User: Which surface does this minibinder cover on its target, a bacterial NADPH-dependent FMN reductase-like domain-containing protein?

Target: MKLMIIWGSTRQERKGGPVAYWVKSVAKRDKRFDKVDFVDLRELNLPFYDEPVDAFSIAKPEDYTSPEGQAWAERVIKSDAVILVTPEYNHGPPAVLKNALDYVGNPWIDKPVGLISYGGRVGGARAIEQLRSITIELGLINVANAIHFVRFSRTFESGEEPSEVSNESLQKMFSEIIRLHTAFSKP

Starting binder: SDEDDEDGDWSPEEEEEFAMQMMQLIEEAAAQYGVDLEGEDDNEEDQDLREDMRKAYEMLAEVLARRAQ

Predicted complex (target, then binder):
């Protein structure tokens, strides 16, 4: 199956690159993915959505007025599943990630989505929960197990340690993506 | 609120711990898949995987270098 990975931030000093490339590198070793499409939203450089109609009203990529919208829609259509890698900005996802999701309508439907975040003490969990509402409305099928990279200092004496993220955590997310894709893509 | 964005309340220690955590994940993945991050005598599949892992590793090394300044 074909996996799309969206690196969901664009600002110059973004910290998510290691997370995004980690996901990419592990996915490329999983033979259940015959293609990995790595989307850096900075390189994609989508303008703000400006079509005259709602994206769910656009029947096919050729109906977009912009070449960027057509190309992005075609790229989404080619994917079977999506992973979002995102920071938390002001309790939500970055505006550029929301824009990329808003650009496309029907091609999102029935694709599994895995959610991976990074941030402070909650590891971007609030952005993840907003994305669940957004992705549900788009018809994406959420993997229940999200991955959160929590910042902490060992010199911080809270008495609690954040959940450890492992390569097994990511492989488990991949397995759930594959299971959901198989379940929803079969007649 | 205590919520941090990507740049918000990151202390120097928190940035270092994140970088070390990610470096460990990458090193463990490379070992699990038999990938030499130094890049010798590789097939095409290992070369592609090594490049992605090196990109992540170099970004983390840059974070650590900035903190040393």

Reply: Its two helices cover a hydrophobic patch formed by target P18, V19, W22 and F149, bordered by K24, K28 and R29. Its acidic N-terminal loop reaches target R11, K15 and R126. All structures and outcomes here are computed, and none has been measured.

User: Binder M53 rests against target S25. Would M to Q at position 53 make the binder better?

Reply: Probably not; it looks worse, and no reliable bound arrangement emerges. A polar amide may suit this spot less than a hydrophobic side chain.

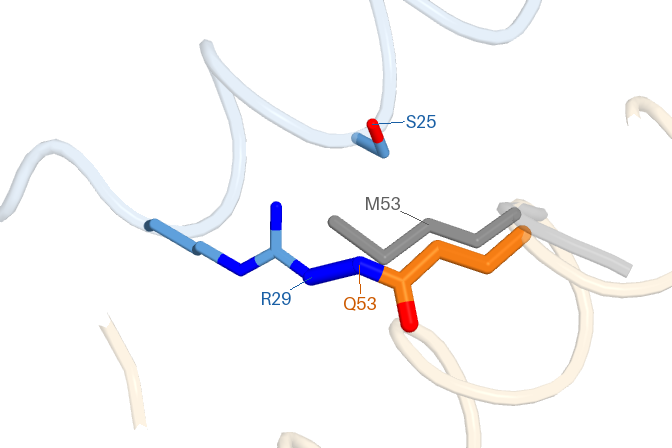
M to Q at position 53 near target S25 and R29, with the old side chain gray, the new one orange and target residues blue. Dashes in these pictures mark polar contacts in a single prediction; the discussion ignores those that don't recur across predictions.

User: Assume E to N at position 3, D to E at 7, W to E at 10 and L to Y at 25. On the target, E3 grazes G120, D7 pairs with R11, W10 meets K15 and R151, and L25 contacts W22, F149, V165, S166 and N167. Is binding predicted to drop?

Reply: Yes, it's predicted to drop steeply, with no dependable placement. Lost tryptophan packing or crowding at 25 could contribute, but neither is isolated.

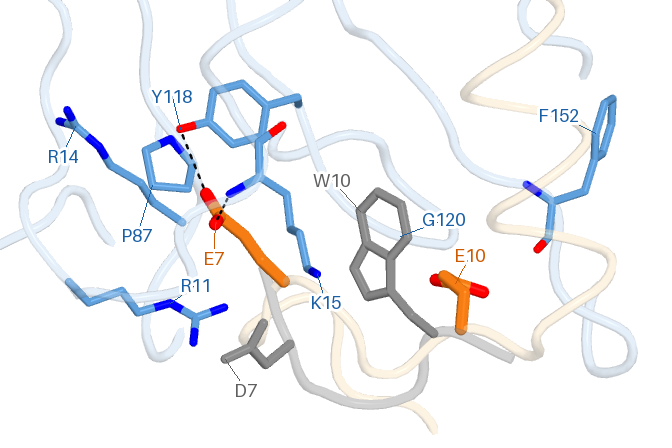
D to E at position 7 and W to E at 10, near target R11, K15 and Y118.

User: Binder F18 lies against target V19 and F149, and binder L25 shares F149. With F to M at position 18 and L to W at 25, would binding be better or worse?

Reply: Far worse, by prediction, again without a trustworthy pose. Position 25 may lack room for a ring, though losing binder F18 could also matter.

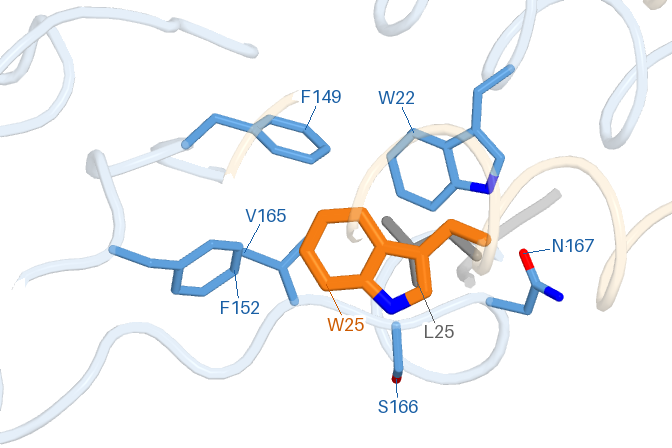
L to W at position 25, among target W22, F149 and V165.

User: Binder L25 sits on that hydrophobic patch, and binder M53 on target S25. Do L to I at position 25 and M to L at 53 leave affinity intact?

Reply: Predicted affinity actually increases, making this the best design so far. Binder I25 keeps target W22, F149, V165 and a backbone hydrogen bond to N167, while binder L53 keeps target S25. These aliphatic shapes may fit better, though neither earns the credit alone. Both carry forward.

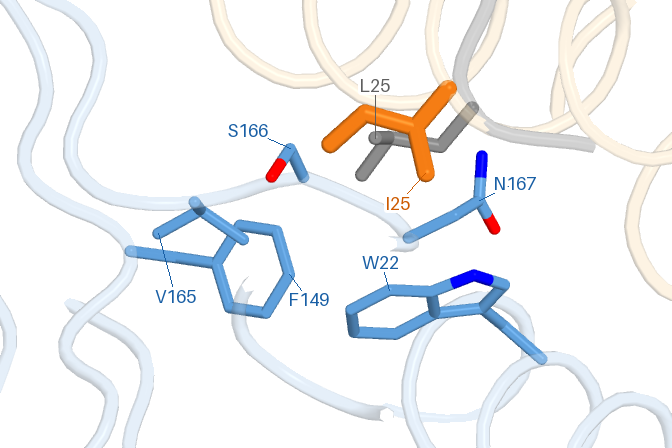
L to I at position 25, beside target W22, F149 and N167.

User: Binder A56 nestles against target P18. Would A to G at position 56 improve this design?

Reply: Probably not; it looks far worse. Glycine only skims target P18, and binder I26 loses target W22. Removing the methyl group may loosen packing or the helix, at least in this sequence.

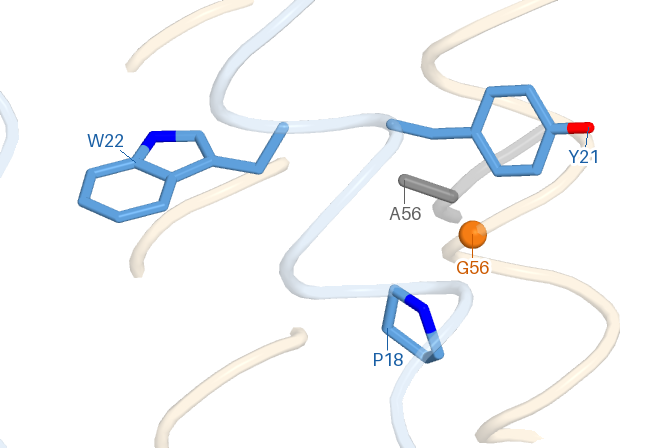
A to G at position 56, near target P18, Y21 and W22.

User: Assume D to Q at position 4, E to R at 13, E to A at 15 and L to S at 60. Binder D4 hydrogen-bonds to the target backbone from G120 to V122 and pairs with R126. Binder E13 has no steady partner, E15 pairs with target K15, and L60 touches target P18. Is binding predicted to drop?

Reply: Yes, it's predicted to drop. Q4 has no lasting target contact, R13 grazes target S153 and E157, and A15 and S60 scarcely reach their old partners. Lost salt bridges and packing plausibly add up.

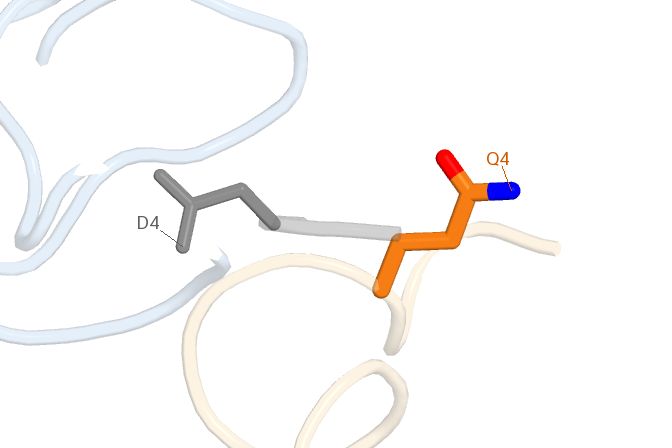
D to Q at position 4, with the old binder overlaid on the new pose and no target residue close enough to draw.

User: Binder D5 brushes target E88 and N90. Would D to S at position 5 bind better or worse than the best design so far?

Reply: Neither; predicted binding is about the same, so D5 stays. Serine still brushes target E88, suggesting little depends on this side chain.

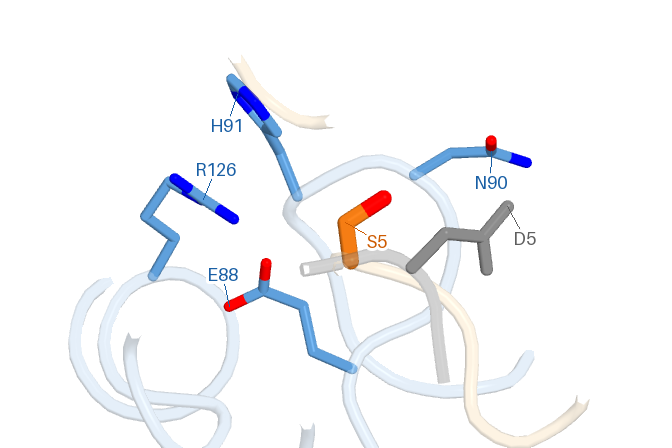
D to S at position 5, near target E88 and N90.

User: The next round has E to M at position 3, D to T at 4, E to M at 14 and K to R at 55. E3 touches target R121, D4 holds the target's G120 loop and R126, E14 grazes target R151, and K55 hydrogen-bonds to target Y21. Is affinity left intact?

Reply: Yes, modelled affinity is intact, but nothing is adopted. M3 grazes target N90, T4 keeps only target G120, M14 meets target G120 and R151, and R55 preserves the hydrogen bond. New packing may offset lost polar contacts.

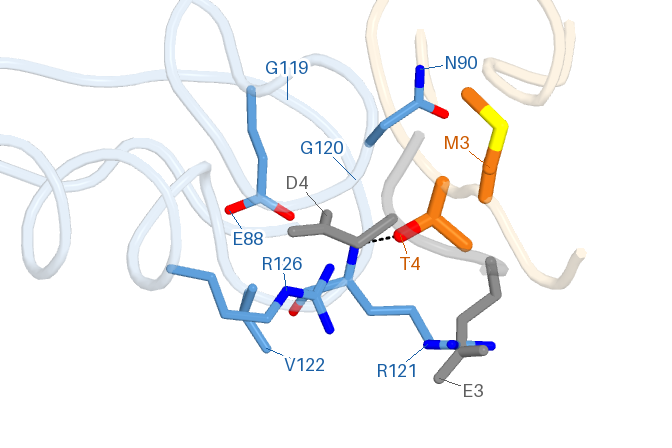
D to T at position 4 and E to M at 3, near target N90, G120 and R126.

User: Take D to Q at position 4, I to L at 25, D to H at 52 and K to R at 55. Binder D4, I25 and K55 hold the contacts already described, and D52 forms salt bridges with target K24 and K28. Would this make the binder better?

Reply: Probably not; it looks worse. H52 touches target Y21 and F38 and hydrogen-bonds to K24, without salt bridges. Binder Q4 and R55 make only faint contact, while L25 stays on target W22 and F149. Removing acids that face basic residues is one likely cost.

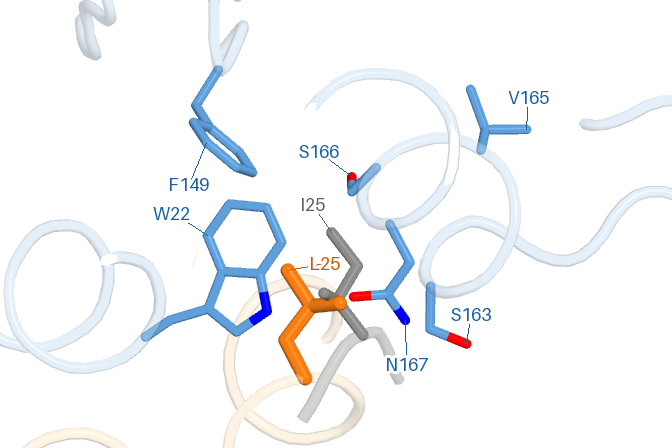
I to L at position 25, near target W22, F149 and S166.

User: Binder E17 forms a salt bridge with target R151. Assume E to R at position 17. Is binding predicted to drop?

Reply: No, it's predicted to stay level, and E17 stays. Arginine finds no steady partner, while binder E14 gains target F152. That bridge seems dispensable.

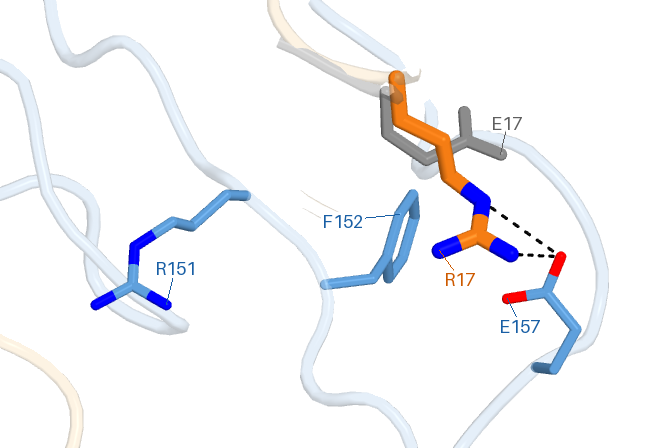
E to R at position 17, near target R151, F152 and E157.

User: Consider E to Q at position 17, Q to L at 32, K to I at 55 and A to V at 56. The old residues meet target R151, Q171 (faintly), Y21 and P18, respectively. Would this bind better or worse?

Reply: Worse, the prediction says. Binder Q17 and L32 make only glancing contact. I55 touches target Y21 without the hydrogen bond, and V56 meets target P18 and Y21. That lost bond or valine's poorer fit in helices might contribute.

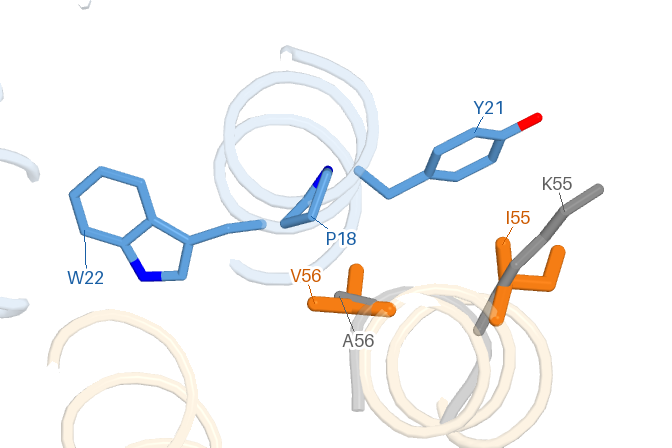
A to V at position 56 and K to I at 55, near target P18, Y21 and W22.

User: Binder L49 leans on target K28 and R29. Does L to M at position 49 leave affinity intact?

Reply: Computed affinity actually rises, so M49 joins the best design so far. It lies against target S25 and R29. Binder E45 also reaches target R29, and binder Y33 hydrogen-bonds to target Q171, although binder D52 loses its bridge to target K28. Flexible methionine may settle better along this target helix.

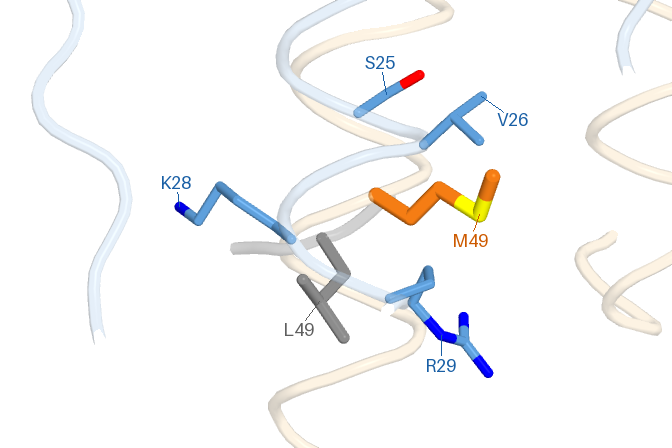
L to M at position 49, beside target S25, K28 and R29.

User: The backbone of binder D5 now hydrogen-bonds to target R151. Would D to S at position 5 help here?

Reply: Probably not; it looks unchanged and isn't kept. Serine skims target E88 and N90, again suggesting a tolerant position.

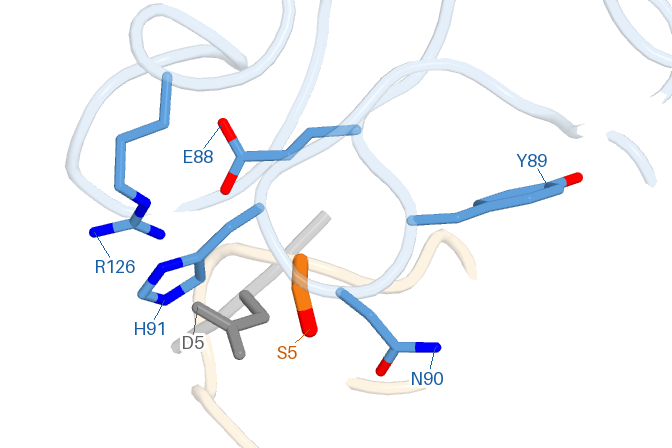
D to S at position 5, near target E88, Y89 and N90.

User: Assume E to S at position 3, M to F at 49, A to G at 56 and A to E at 61. E3 grazes target R151, M49 meets target S25 and R29, A56 touches target P18, and A61 has no steady partner. Is binding predicted to drop?

Reply: Yes, a drop is predicted. F49 keeps the same partners, S3 brushes target R126, G56 brushes target P18 and Y21, and E61 stays free. A rigid ring at 49 may fit less well, but this round doesn't isolate it.

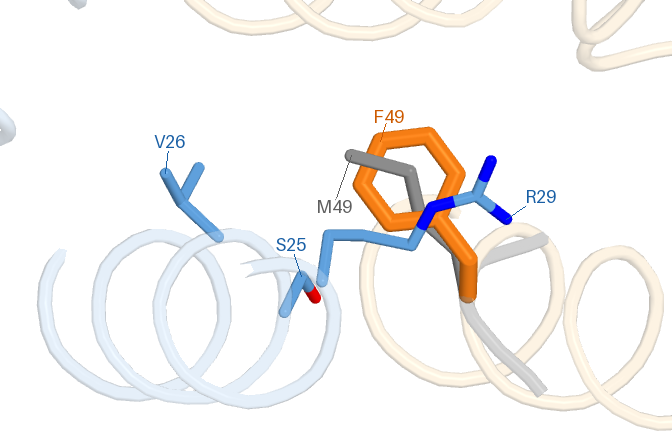
M to F at position 49, near target S25, V26 and R29.

User: Binder E3 only grazes target R151. Would E to D at position 3 bind better or worse?

Reply: Neither; expected binding is about the same, so E3 remains. Aspartate gains a salt bridge with target R121, perhaps too exposed to add much.

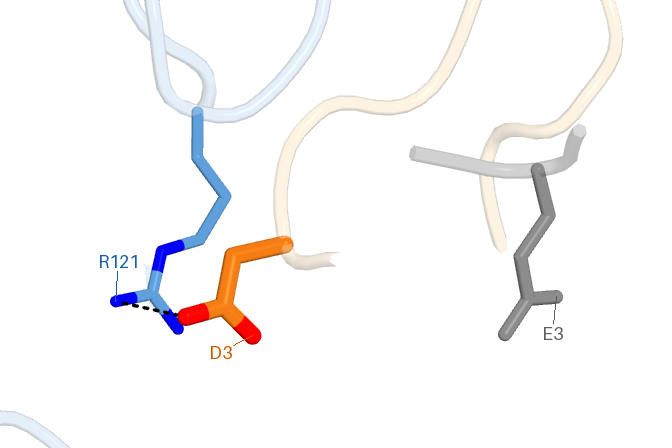
E to D at position 3 beside target R121, with the old binder overlaid on the new pose.

User: Binder M59 covers target G17, P18 and Y21. Does M to L at position 59 leave affinity intact?

Reply: No, predicted affinity drops. Leucine keeps target G17 and P18 but misses Y21. The shorter, branched side chain may follow this surface less closely.

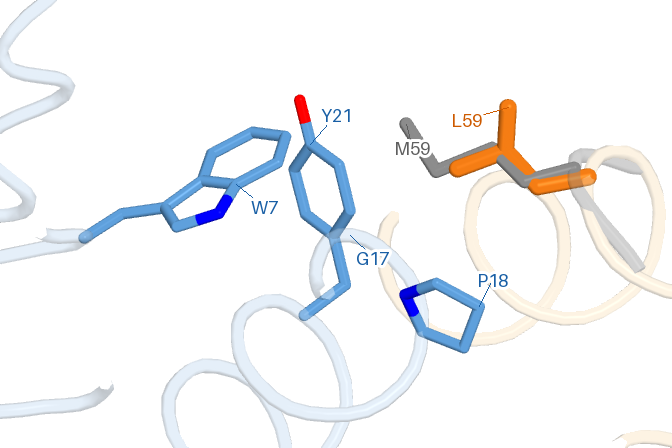
M to L at position 59, near target G17, P18 and Y21.

User: Take Q to M at position 32, D to E at 42, A to G at 56 and A to E at 61. Q32 brushes target N167 and Q171, A56 touches target P18, and binder D42 and A61 lack steady partners. Would this make the binder better?

Reply: Probably, yes, and all four swaps are kept. M32 settles against target N167, and binder E17 gains a hydrogen bond to the backbone of target S153. Binder E42 and E61 stay free, and G56 skims target P18 and Y21. Packing at 32 may help, but no swap is isolated, and the contacts don't explain why glycine is now tolerated.

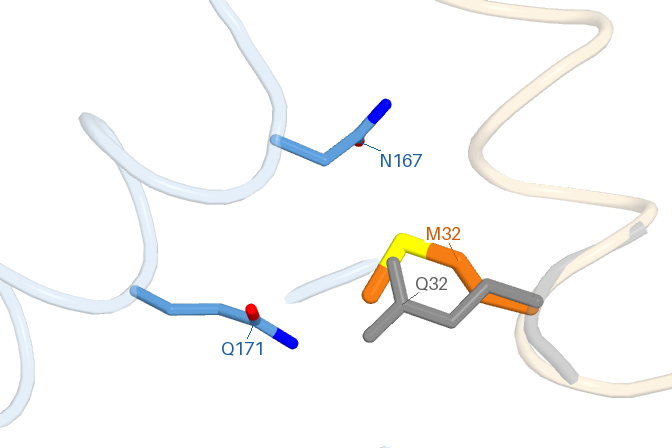
Q to M at position 32, near target N167 and Q171.

User: Which design is best overall?

Reply: That one, predicted to bind far better than the start. It carries I25, M32, E42, M49, L53, G56 and E61.

Final binder: SDEDDEDGDWSPEEEEEFAMQMMQIIEEAAAMYGVDLEGEDENEEDQDMREDLRKGYEMLEEVLARRAQ

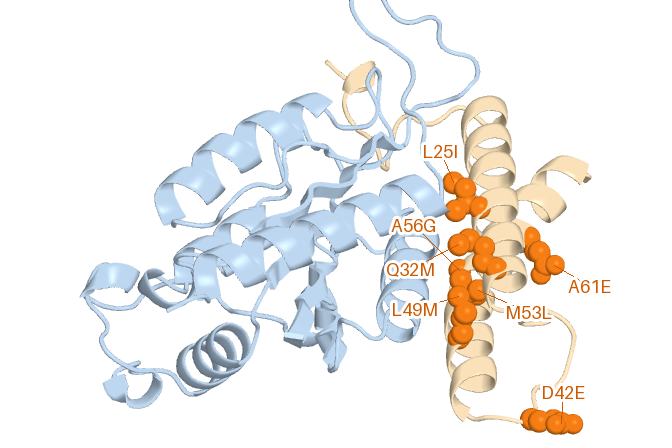
The final complex, with the target pale blue, the binder pale orange and side chains that differ from the start as orange spheres.

User: What does this target want from a binder?

Reply: The predictions favor a hydrophobic center, with binder F18, M22 and I25 over target V19, W22 and F149, and binder M59 and L60 on target P18. They favor nonaromatic hydrophobic side chains, binder M49 and L53, along target S25, and possibly methionine at 32. Around that center, binder acids at 4, 15 and 52 meet target R126, K15 and K24, while those at 45, 46 and 48 face target K28 and R29. Binder positions 3, 5 and 17 look tolerant.

The predictions disfavor glutamine at 53 and leucine at 59. Rings at 25 or 49, glutamine at 4 and histidine at 52 also look risky, though they appear only alongside other swaps. Glycine at 56 needs caution: it is very costly alone in an earlier design, yet present in the best one.